Interviewer: How does a small helical binder grip a surface where greasy proline, leucine and aromatic side chains sit among polar groups that are costly to strip of water? That is the problem at this site on a DUF3168 domain-containing protein from Xylanimonas.

The target sequence is: MTAPDVLHTALMTRLRAITSLQVFEFQVPDKPPADGQGRVYPYAVVWPGAGTPGPESTVTGASGDMWAASVNVAAGDPAWVLPAVTLVRQALSLLTLAPGITLTEVPLGGVVTKDPDVAPARWFLPTSWAALTP

The starting binder, an 89-residue miniprotein, is: HHHSDEEDQAELNQIIQDFFKYMKQATKELEEDKDSKKGKKKIKKLKKKLRKILIEADEFLAENPDSKDELIPSLKHIQEAAKDLIAEN

Modelled complex:
């Protein structure tokens, strides 16, 4: 069984290869890089999840662990968020984190939302990712 | 279509990626090193890269005038941000 920290490292390595995207773990610096108008450049914040029971779609009732991570994509301009989400989706869709462990997106149905309490202004879209660990 | 949808999507994604890559680099150099000879040269080179990407973006839009890709409005916003960066510095 592949350890969750190995899966987290593989996810972070893939995201950090996207040179147009800033990638943070757990929290964002108070003043992330921004343009001359104070619009924060696109970034992602990654939150690894603990393992959870797998989806209960099995006929036999067998289960495996589900590794999950949240990738919150944000920027200082709402028009910049979706391009960054596209880059994240392209990088992570069907990514093999380890032998036999493939990442898939868990649809959340959210919309780009303004964070009302942060300056400079941030707009974000959470994305959720999961992999079944044998 | 003269190009496949997959090829057009890949090109659009690459243009957007290049904009953010070089805009972010230029902003960092402007904040850290704009007054040195080395910093000024690097900023000039990054502005030249941004001007080239602006041409590529205009060509993409001209070749795909009917595109319904969700990222087309975002590309136009990013083009304006790049023009502002070049003009202000």
């Amino acid at each position: 069984m592949t350890a969750p920290d190995v899966l987290h490292t593989a996810l972070m390595t893939r995201l950090r290869a996207i040179t147009s995207l800033q990638v943070f773990e757990f929290q964002v610096p108070d003043k992330p890089p921004a343009d001359g108008q104070g619009r924060v450049y696109p970034y992602a914040v990654v939150w690894p999840g603990a393992g959870t029971p797998g989806p209960e779609s099995t006929v036999t009732g067998a289960s495996g662990d589900m590794w999950a991570a949240s990738v919150n994509v944000a920027a200082g301009d709402p028009a910049w968020v979706l391009p960054a989400v596209t880059l994240v989706r392209q990088a992570l869709s069907l990514l093999t984190l380890a032998p036999g462990i493939t990442l898939t997106e868990v649809p959340l149905g959210g919309v780009v939302t303004k964070d009302p309490d942060v300056a400079p202004a941030r707009w974000f879209l959470p994305t959720s990712w999961a992999a079944l660990t044998p | 279509h003269h190009h496949s949808d997959e090829e057009d999507q890949a090109e659009l994604n690459q243009i957007i990626q290049d904009f953010f890559k070089y805009m972010k680099q230029a902003t960092k150099e402007l904040e850290e090193d704009k007054d040195s000879k080395k910093g000024k040269k690097k900023i000039k080179k990054l502005k030249k890269k941004l001007r080239k990407i602006l041409i590529e973006a205009d060509e993409f839009l001209a070749e795909n005038p009917d595109s319904k890709d969700e990222l087309i409005p975002s590309l136009k916003h990013i083009q304006e941000a790049a023009k502002d960066l070049i003009a202000e510095n």

Designer: Its first and third helices face the site. All structures and binding effects here are computed estimates that await experimental confirmation. Each variant is built on, and compared with, the best design so far, the incumbent.

Interviewer: The binder's Phe20 packs against the target's Pro42 and Trp80, while its Lys24 lies on target Tyr41 and hydrogen-bonds to the backbone of target Thr19. What does F20I/K24S do to affinity?

Designer: It lowers predicted affinity, and the complex has no reliable arrangement. Both side chains shrink, which may leave too little buried surface.

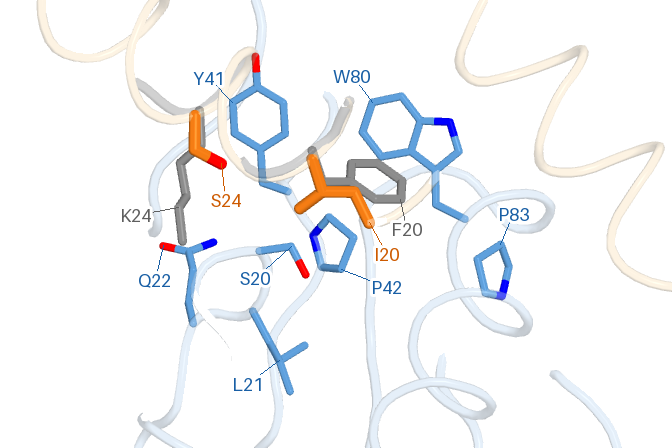
F20I/K24S overlaid on the incumbent's pose near target Tyr41, Pro42 and Trp80, with old side chains gray, new ones orange and target residues blue. Each close-up shows one of several predicted models, with close polar atoms joined by dashes; the text counts only contacts that most of the models share.

Interviewer: F20Y/K21R changes the same phenylalanine and binder Lys21, which grazes target Thr19 and Ser20. How does this variant bind?

Designer: More weakly than the incumbent, by prediction, with its placement uncertain. The tyrosine hydroxyl may lack a partner in these nonpolar surroundings.

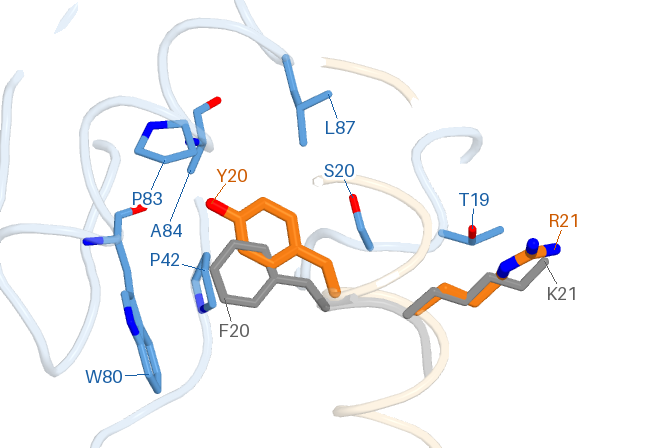
F20Y/K21R overlaid near target Thr19, Ser20, Pro42 and Trp80.

Interviewer: Binder Ile78 just brushes target Trp80 and Pro83. Is F20Y/I78L a gain or a loss?

Designer: A predicted loss, again without a dependable pose. Tyrosine is common to both losses, which casts suspicion on it, though it never appears alone.

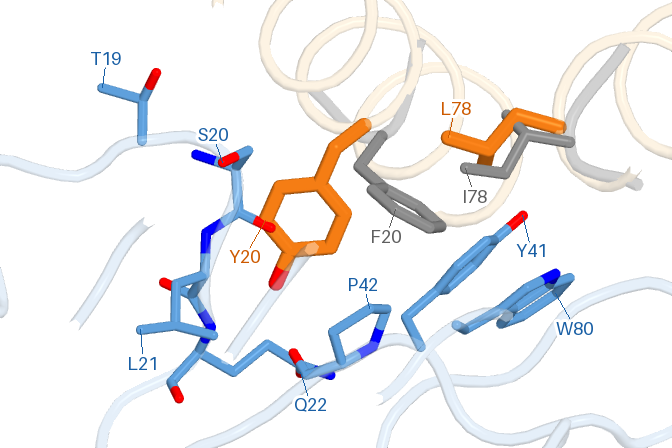
F20Y/I78L overlaid near target Tyr41, Pro42 and Trp80.

Interviewer: Binder Asn13 hydrogen-bonds to target Gln90. Does N13D leave the target more firmly bound?

Designer: No, less firmly in the model, which settles on no clear complex. Aspartate keeps the shape, so the likely cost is putting a charge in place of a neutral amide.

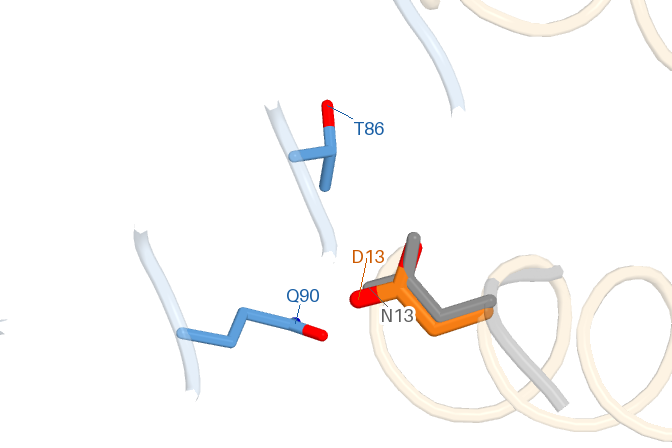
N13D overlaid near target Thr86 and Gln90.

Interviewer: Binder Ala81 skims target Arg39 and Trp80, and binder Asp84 hydrogen-bonds to target Gln37. Good or bad for binding: A81G/D84P?

Designer: Bad, as computed, and the docking is doubtful. Glycine and proline both tend to destabilize helices, so the end of the third helix may fray.

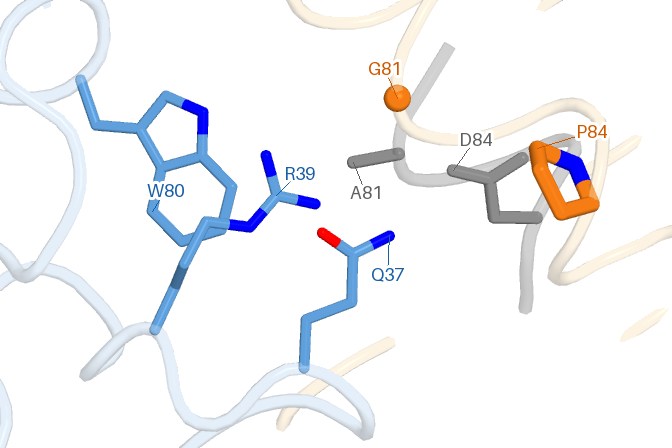
A81G/D84P overlaid near target Gln37, Arg39 and Trp80.

Interviewer: Binder His77 rests on target Ala79. How does H77V/A81Q, which also replaces that lightly touching alanine, alter recognition?

Designer: Predicted recognition worsens, leaving no trustworthy contacts to inspect. Valine gives up hydrogen bonding and glutamine adds bulk near target Trp80; either could matter.

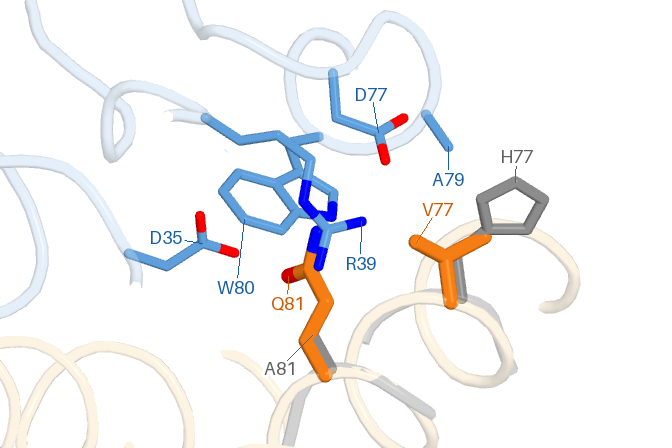
H77V/A81Q overlaid near target Arg39, Ala79 and Trp80.

Interviewer: What does H77F alone do to affinity, with another ring replacing the one on target Ala79?

Designer: It lowers the computed affinity, and no convincing pose emerges. Phenylalanine is larger and nonpolar, perhaps a poor neighbor for the target's charged Arg39 and Asp77.

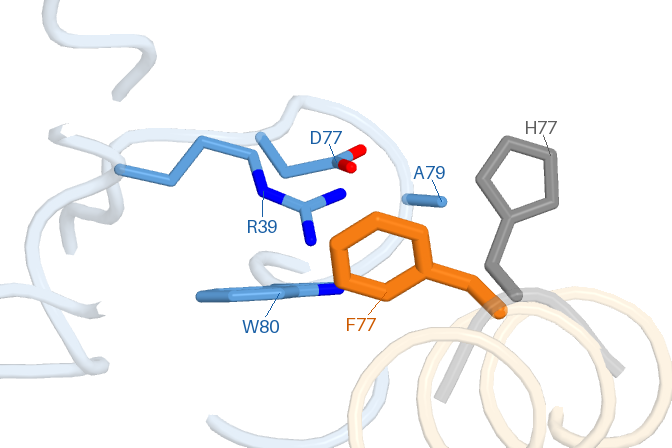
H77F overlaid near target Arg39, Asp77, Ala79 and Trp80.

Interviewer: Binder Gln17 touches target Ser20 and Leu87. Binder Ser74 touches target Pro83 and hydrogen-bonds to the backbone of target Ala79. How does Q17D/S74V compare?

Designer: It is expected to bind more weakly, in an unresolved position. Valine cannot make serine's side-chain hydrogen bond, a plausible cost, but the two replacements are confounded.

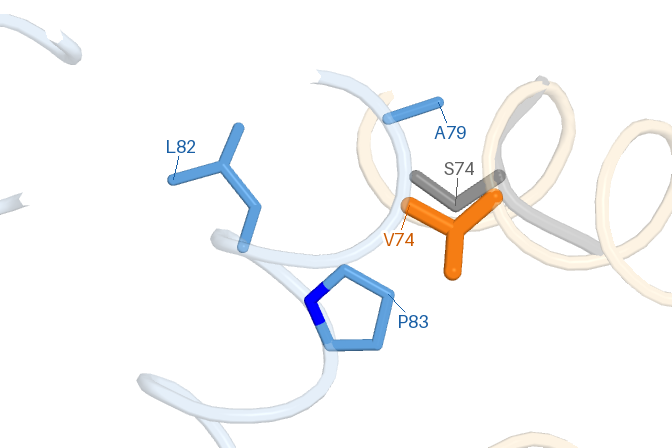
S74V from Q17D/S74V, overlaid near target Ala79, Leu82 and Pro83.

Interviewer: K21E/H77F reverses the charge skirting target Thr19 and Ser20 and replaces the histidine on target Ala79. Gain or loss?

Designer: A modelled loss, with no secure placement. H77F already loses alone, so this shows only that glutamate does not rescue it.

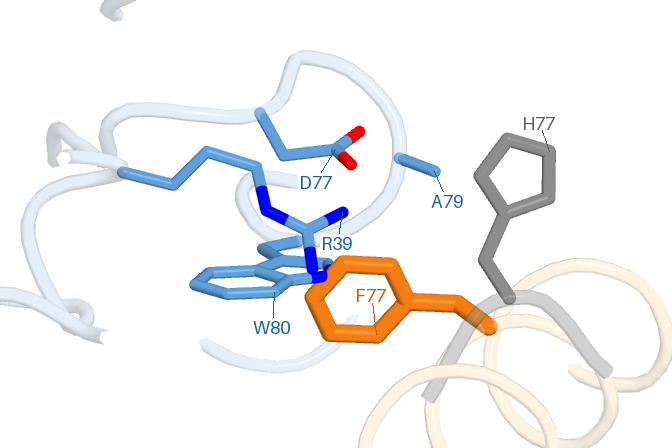
H77F from K21E/H77F, overlaid near target Arg39, Asp77 and Ala79.

Interviewer: Binder Thr27 packs against and hydrogen-bonds to target Tyr41, while binder Glu31 hardly reaches target Ala34. Does T27W/E31M hold the target more firmly?

Designer: No, less firmly by prediction, and the geometry is uncertain. Tryptophan may be too big for a spot where a small hydroxyl-bearing side chain fits.

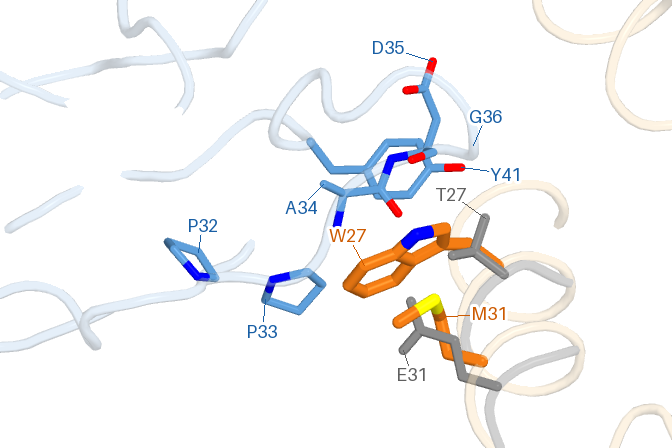
T27W/E31M overlaid near target Pro33, Ala34 and Tyr41.

Interviewer: Good or bad for binding: K24L, replacing the lysine that lies on target Tyr41 and bonds to the target's Thr19 backbone?

Designer: Very good, with a large predicted gain that makes it the incumbent. Leu24 packs against target Gln22, Pro33 and Tyr41, and binder Ala81 now rests on target Trp80. The Thr19 bond goes, as does a backbone hydrogen bond between binder Met23 and target Tyr41. Leucine probably covers the ring and proline without burying a charge, which appears to outweigh those bonds.

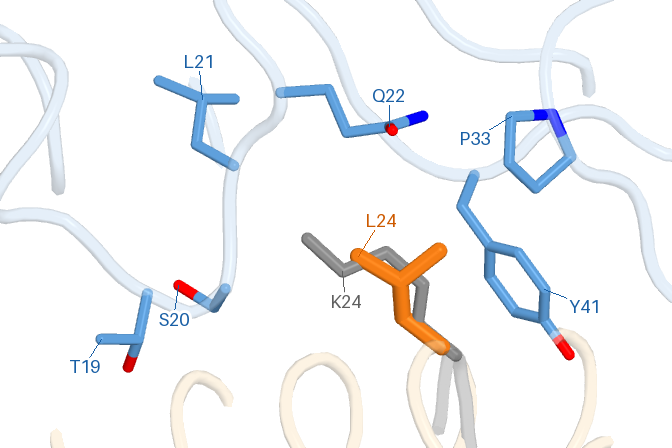
K24L beside target Thr19, Gln22, Pro33 and Tyr41.

Interviewer: With Leu24 kept, binder Phe20 contacts target Ser20, Pro42 and Trp80. How does F20L alter recognition?

Designer: Modelled recognition worsens sharply, and the pose becomes unreliable. In this background, the smaller leucine may fail to fill the space the ring occupies.

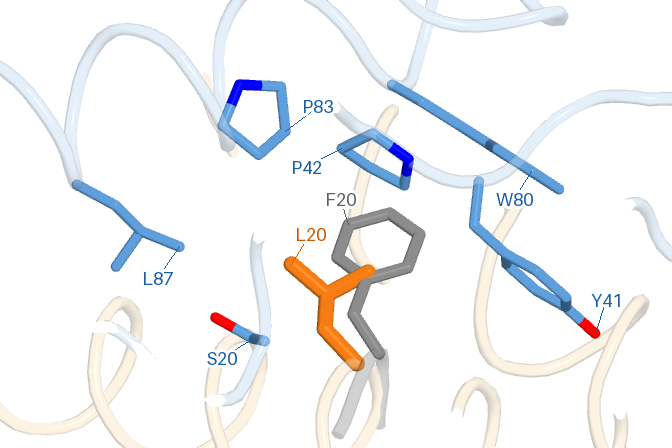
F20L overlaid near target Ser20, Pro42 and Trp80.

Interviewer: What does F20G/H77N do to affinity, changing that ring and the histidine on target Ala79?

Designer: It greatly lowers predicted affinity, with no credible complex. Glycine removes a central side chain and loosens the helix, which could mask whatever asparagine does.

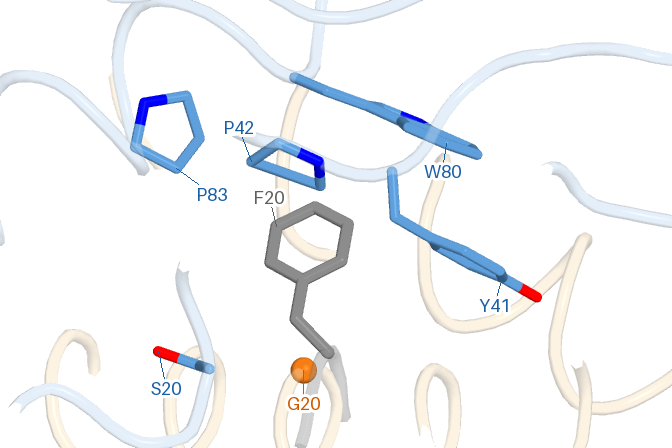
F20G from F20G/H77N, overlaid near target Ser20, Pro42 and Trp80.

Interviewer: Binder Gln17 now sits against target Leu87, and binder Ala81 against target Trp80. How does Q17I/A81W bind?

Designer: Far more weakly, the prediction says, and it cannot be placed with confidence. Tryptophan may crowd a gap that alanine already spans, or isoleucine may suit the nearby polar groups poorly.

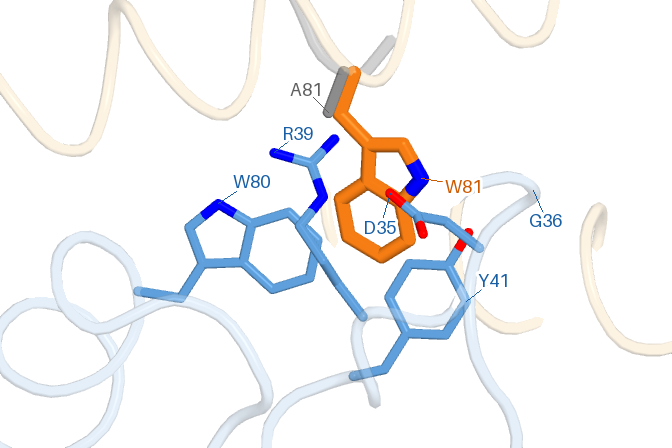
A81W from Q17I/A81W, overlaid near target Arg39, Tyr41 and Trp80.

Interviewer: Binder Met23 leans on target Tyr41, and binder Lys28 on target Pro33. Is M23Y/K28N a gain or a loss?

Designer: A large computed loss, with no settled pose. A rigid ring may not adapt as methionine does, and asparagine lacks lysine's long hydrocarbon stretch for covering proline.

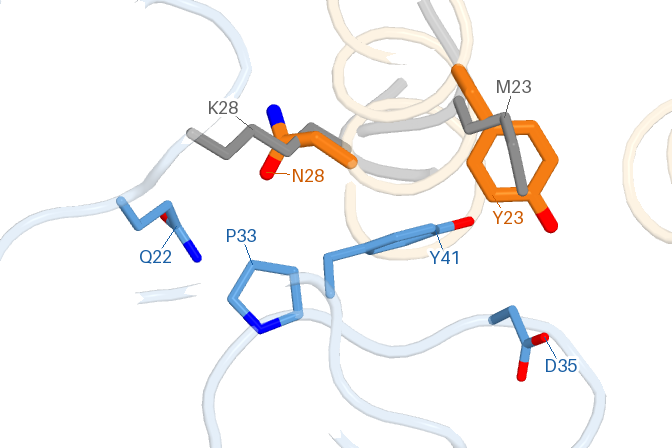
M23Y/K28N overlaid near target Gln22, Pro33 and Tyr41.

Interviewer: Take Q17D/S74V on this incumbent, where the glutamine touches target Leu87 and the serine still bonds to target Ala79 and touches target Pro83. Is the target held more firmly?

Designer: No, far less firmly in the model, though this time the contacts are readable. Asp17 stays on Leu87, and Val74 touches Ala79 and Pro83 without the hydrogen bond. Binder Leu71, His77 and Ala81 lose contact with target Leu82, Ala79 and Trp80, respectively. That suggests the branched valine unseats the third helix.

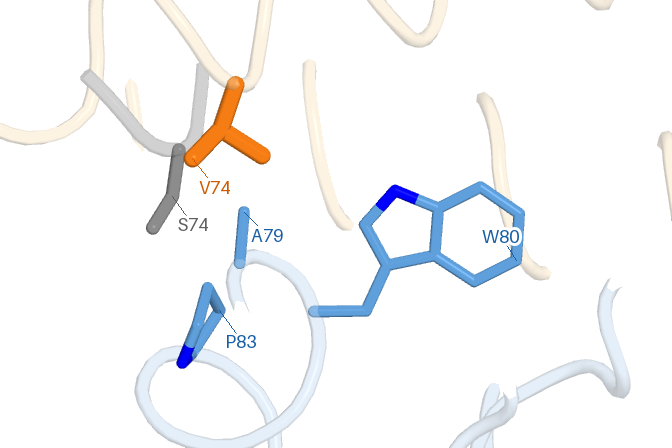
S74V from Q17D/S74V beside target Ala79, Trp80 and Pro83.

Interviewer: Binder Lys21 packs against target Thr19 and Ser20, and binder Glu88, in a loop, grazes target Gly36. Good or bad: K21H/E88V?

Designer: Bad for predicted binding. His21 keeps that packing and adds a hydrogen bond to Thr19, while Val88 makes no lasting contact. These contacts do not explain the decline.

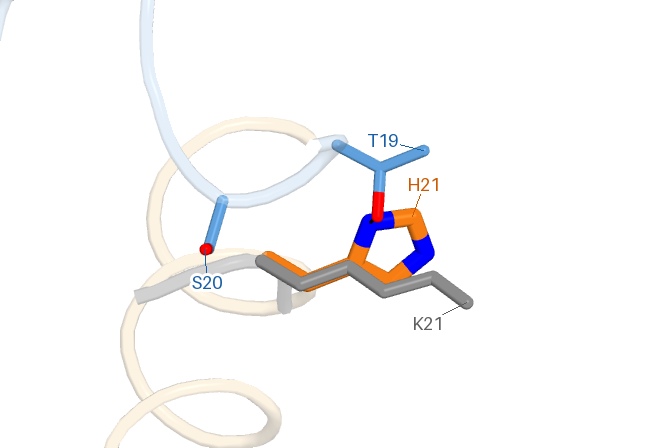
K21H from K21H/E88V beside target Thr19 and Ser20.

Interviewer: How does Q17D/H77N alter recognition, replacing the glutamine on target Leu87 and the histidine on target Ala79?

Designer: Predicted recognition improves, and this becomes the incumbent. Both packing contacts survive, while Asp17 adds a hydrogen bond to target Ser20 and Asn77 adds one to target Trp80. Binder Ala81 comes away from Trp80. Short polar side chains seem well matched to these partners, though neither can claim the gain alone. The result also points toward Val74 and Gly20 as the liabilities in their earlier pairings.

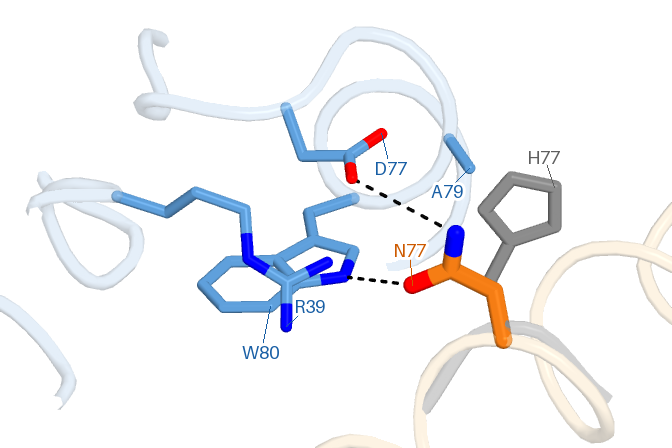
H77N from Q17D/H77N beside target Arg39, Asp77, Ala79 and Trp80.

Interviewer: Binder Asn13 now packs against target Gln90, and binder Phe20 against target Pro42 and Trp80. What does N13L/F20L do to affinity?

Designer: It raises predicted affinity, so both replacements are kept. Leu13 packs on target Thr86 and Leu87, and Leu20 retains Pro42 and Trp80. Binder Asp17 gains hydrogen bonds to target Thr19 and the target's Ser20 backbone, while binder Lys21 shifts from Ser20 to Thr19. Since F20L alone loses badly on the earlier incumbent, context evidently matters. Perhaps Leu13 and the polar replacements seat the helix so that leucine suffices.

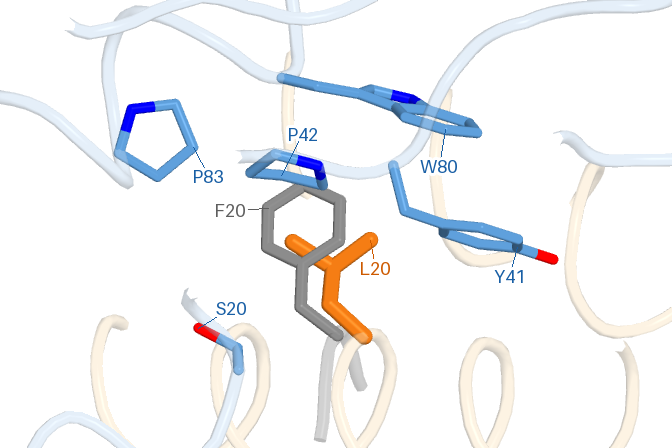
F20L from N13L/F20L beside target Tyr41, Pro42 and Trp80.

Interviewer: Which design is best overall?

Designer: The one carrying N13L/Q17D/F20L/K24L/H77N. It is predicted to bind far better than the start, through a confidently modelled interface.

Its sequence is: HHHSDEEDQAELLQIIDDFLKYMLQATKELEEDKDSKKGKKKIKKLKKKLRKILIEADEFLAENPDSKDELIPSLKNIQEAAKDLIAEN

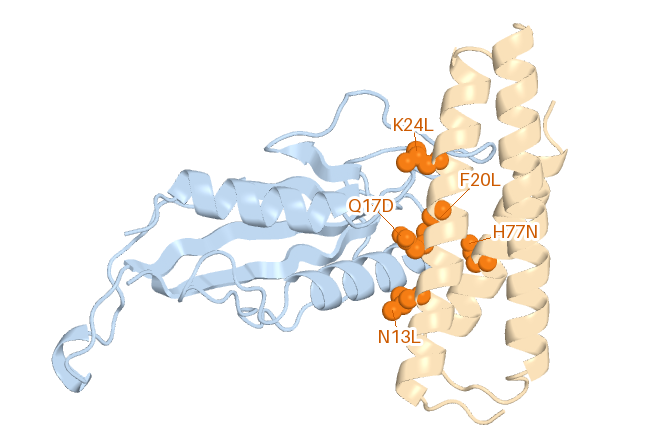
The final complex, with the target pale blue, the binder pale orange and side chains that differ from the start as orange spheres.

Interviewer: So what does this target want from a binder?

Designer: The predictions favor a nonpolar stripe along the first helix. Leu24, the one gain isolated to a single replacement, covers target Pro33 and Tyr41. Leu13 meets target Thr86 and Leu87, Ile16 meets target Pro83, and position 20 needs a hydrophobic side chain against target Pro42 and Trp80, with leucine favored only alongside the other replacements. On the third helix, Leu71 and Ile78 extend the packing to target Leu82, Pro83 and Trp80.

Around that core, the predictions favor short hydrogen-bonding side chains. Binder Asp17 pairs with target Thr19 and Ser20, Thr27 with target Tyr41, and Ser74 with the target's Ala79 backbone. In the final model, binder Asn77 bonds to target Arg39, Asp77 and Trp80, and binder Met23 regains its backbone bond to target Tyr41.

The clearest things to avoid are aspartate at binder position 13 and phenylalanine at 77. On the weaker evidence of paired replacements, the predictions also disfavor valine at 74, bulky rings at 23, 27 and 81, and glycine or proline within the contacting helices.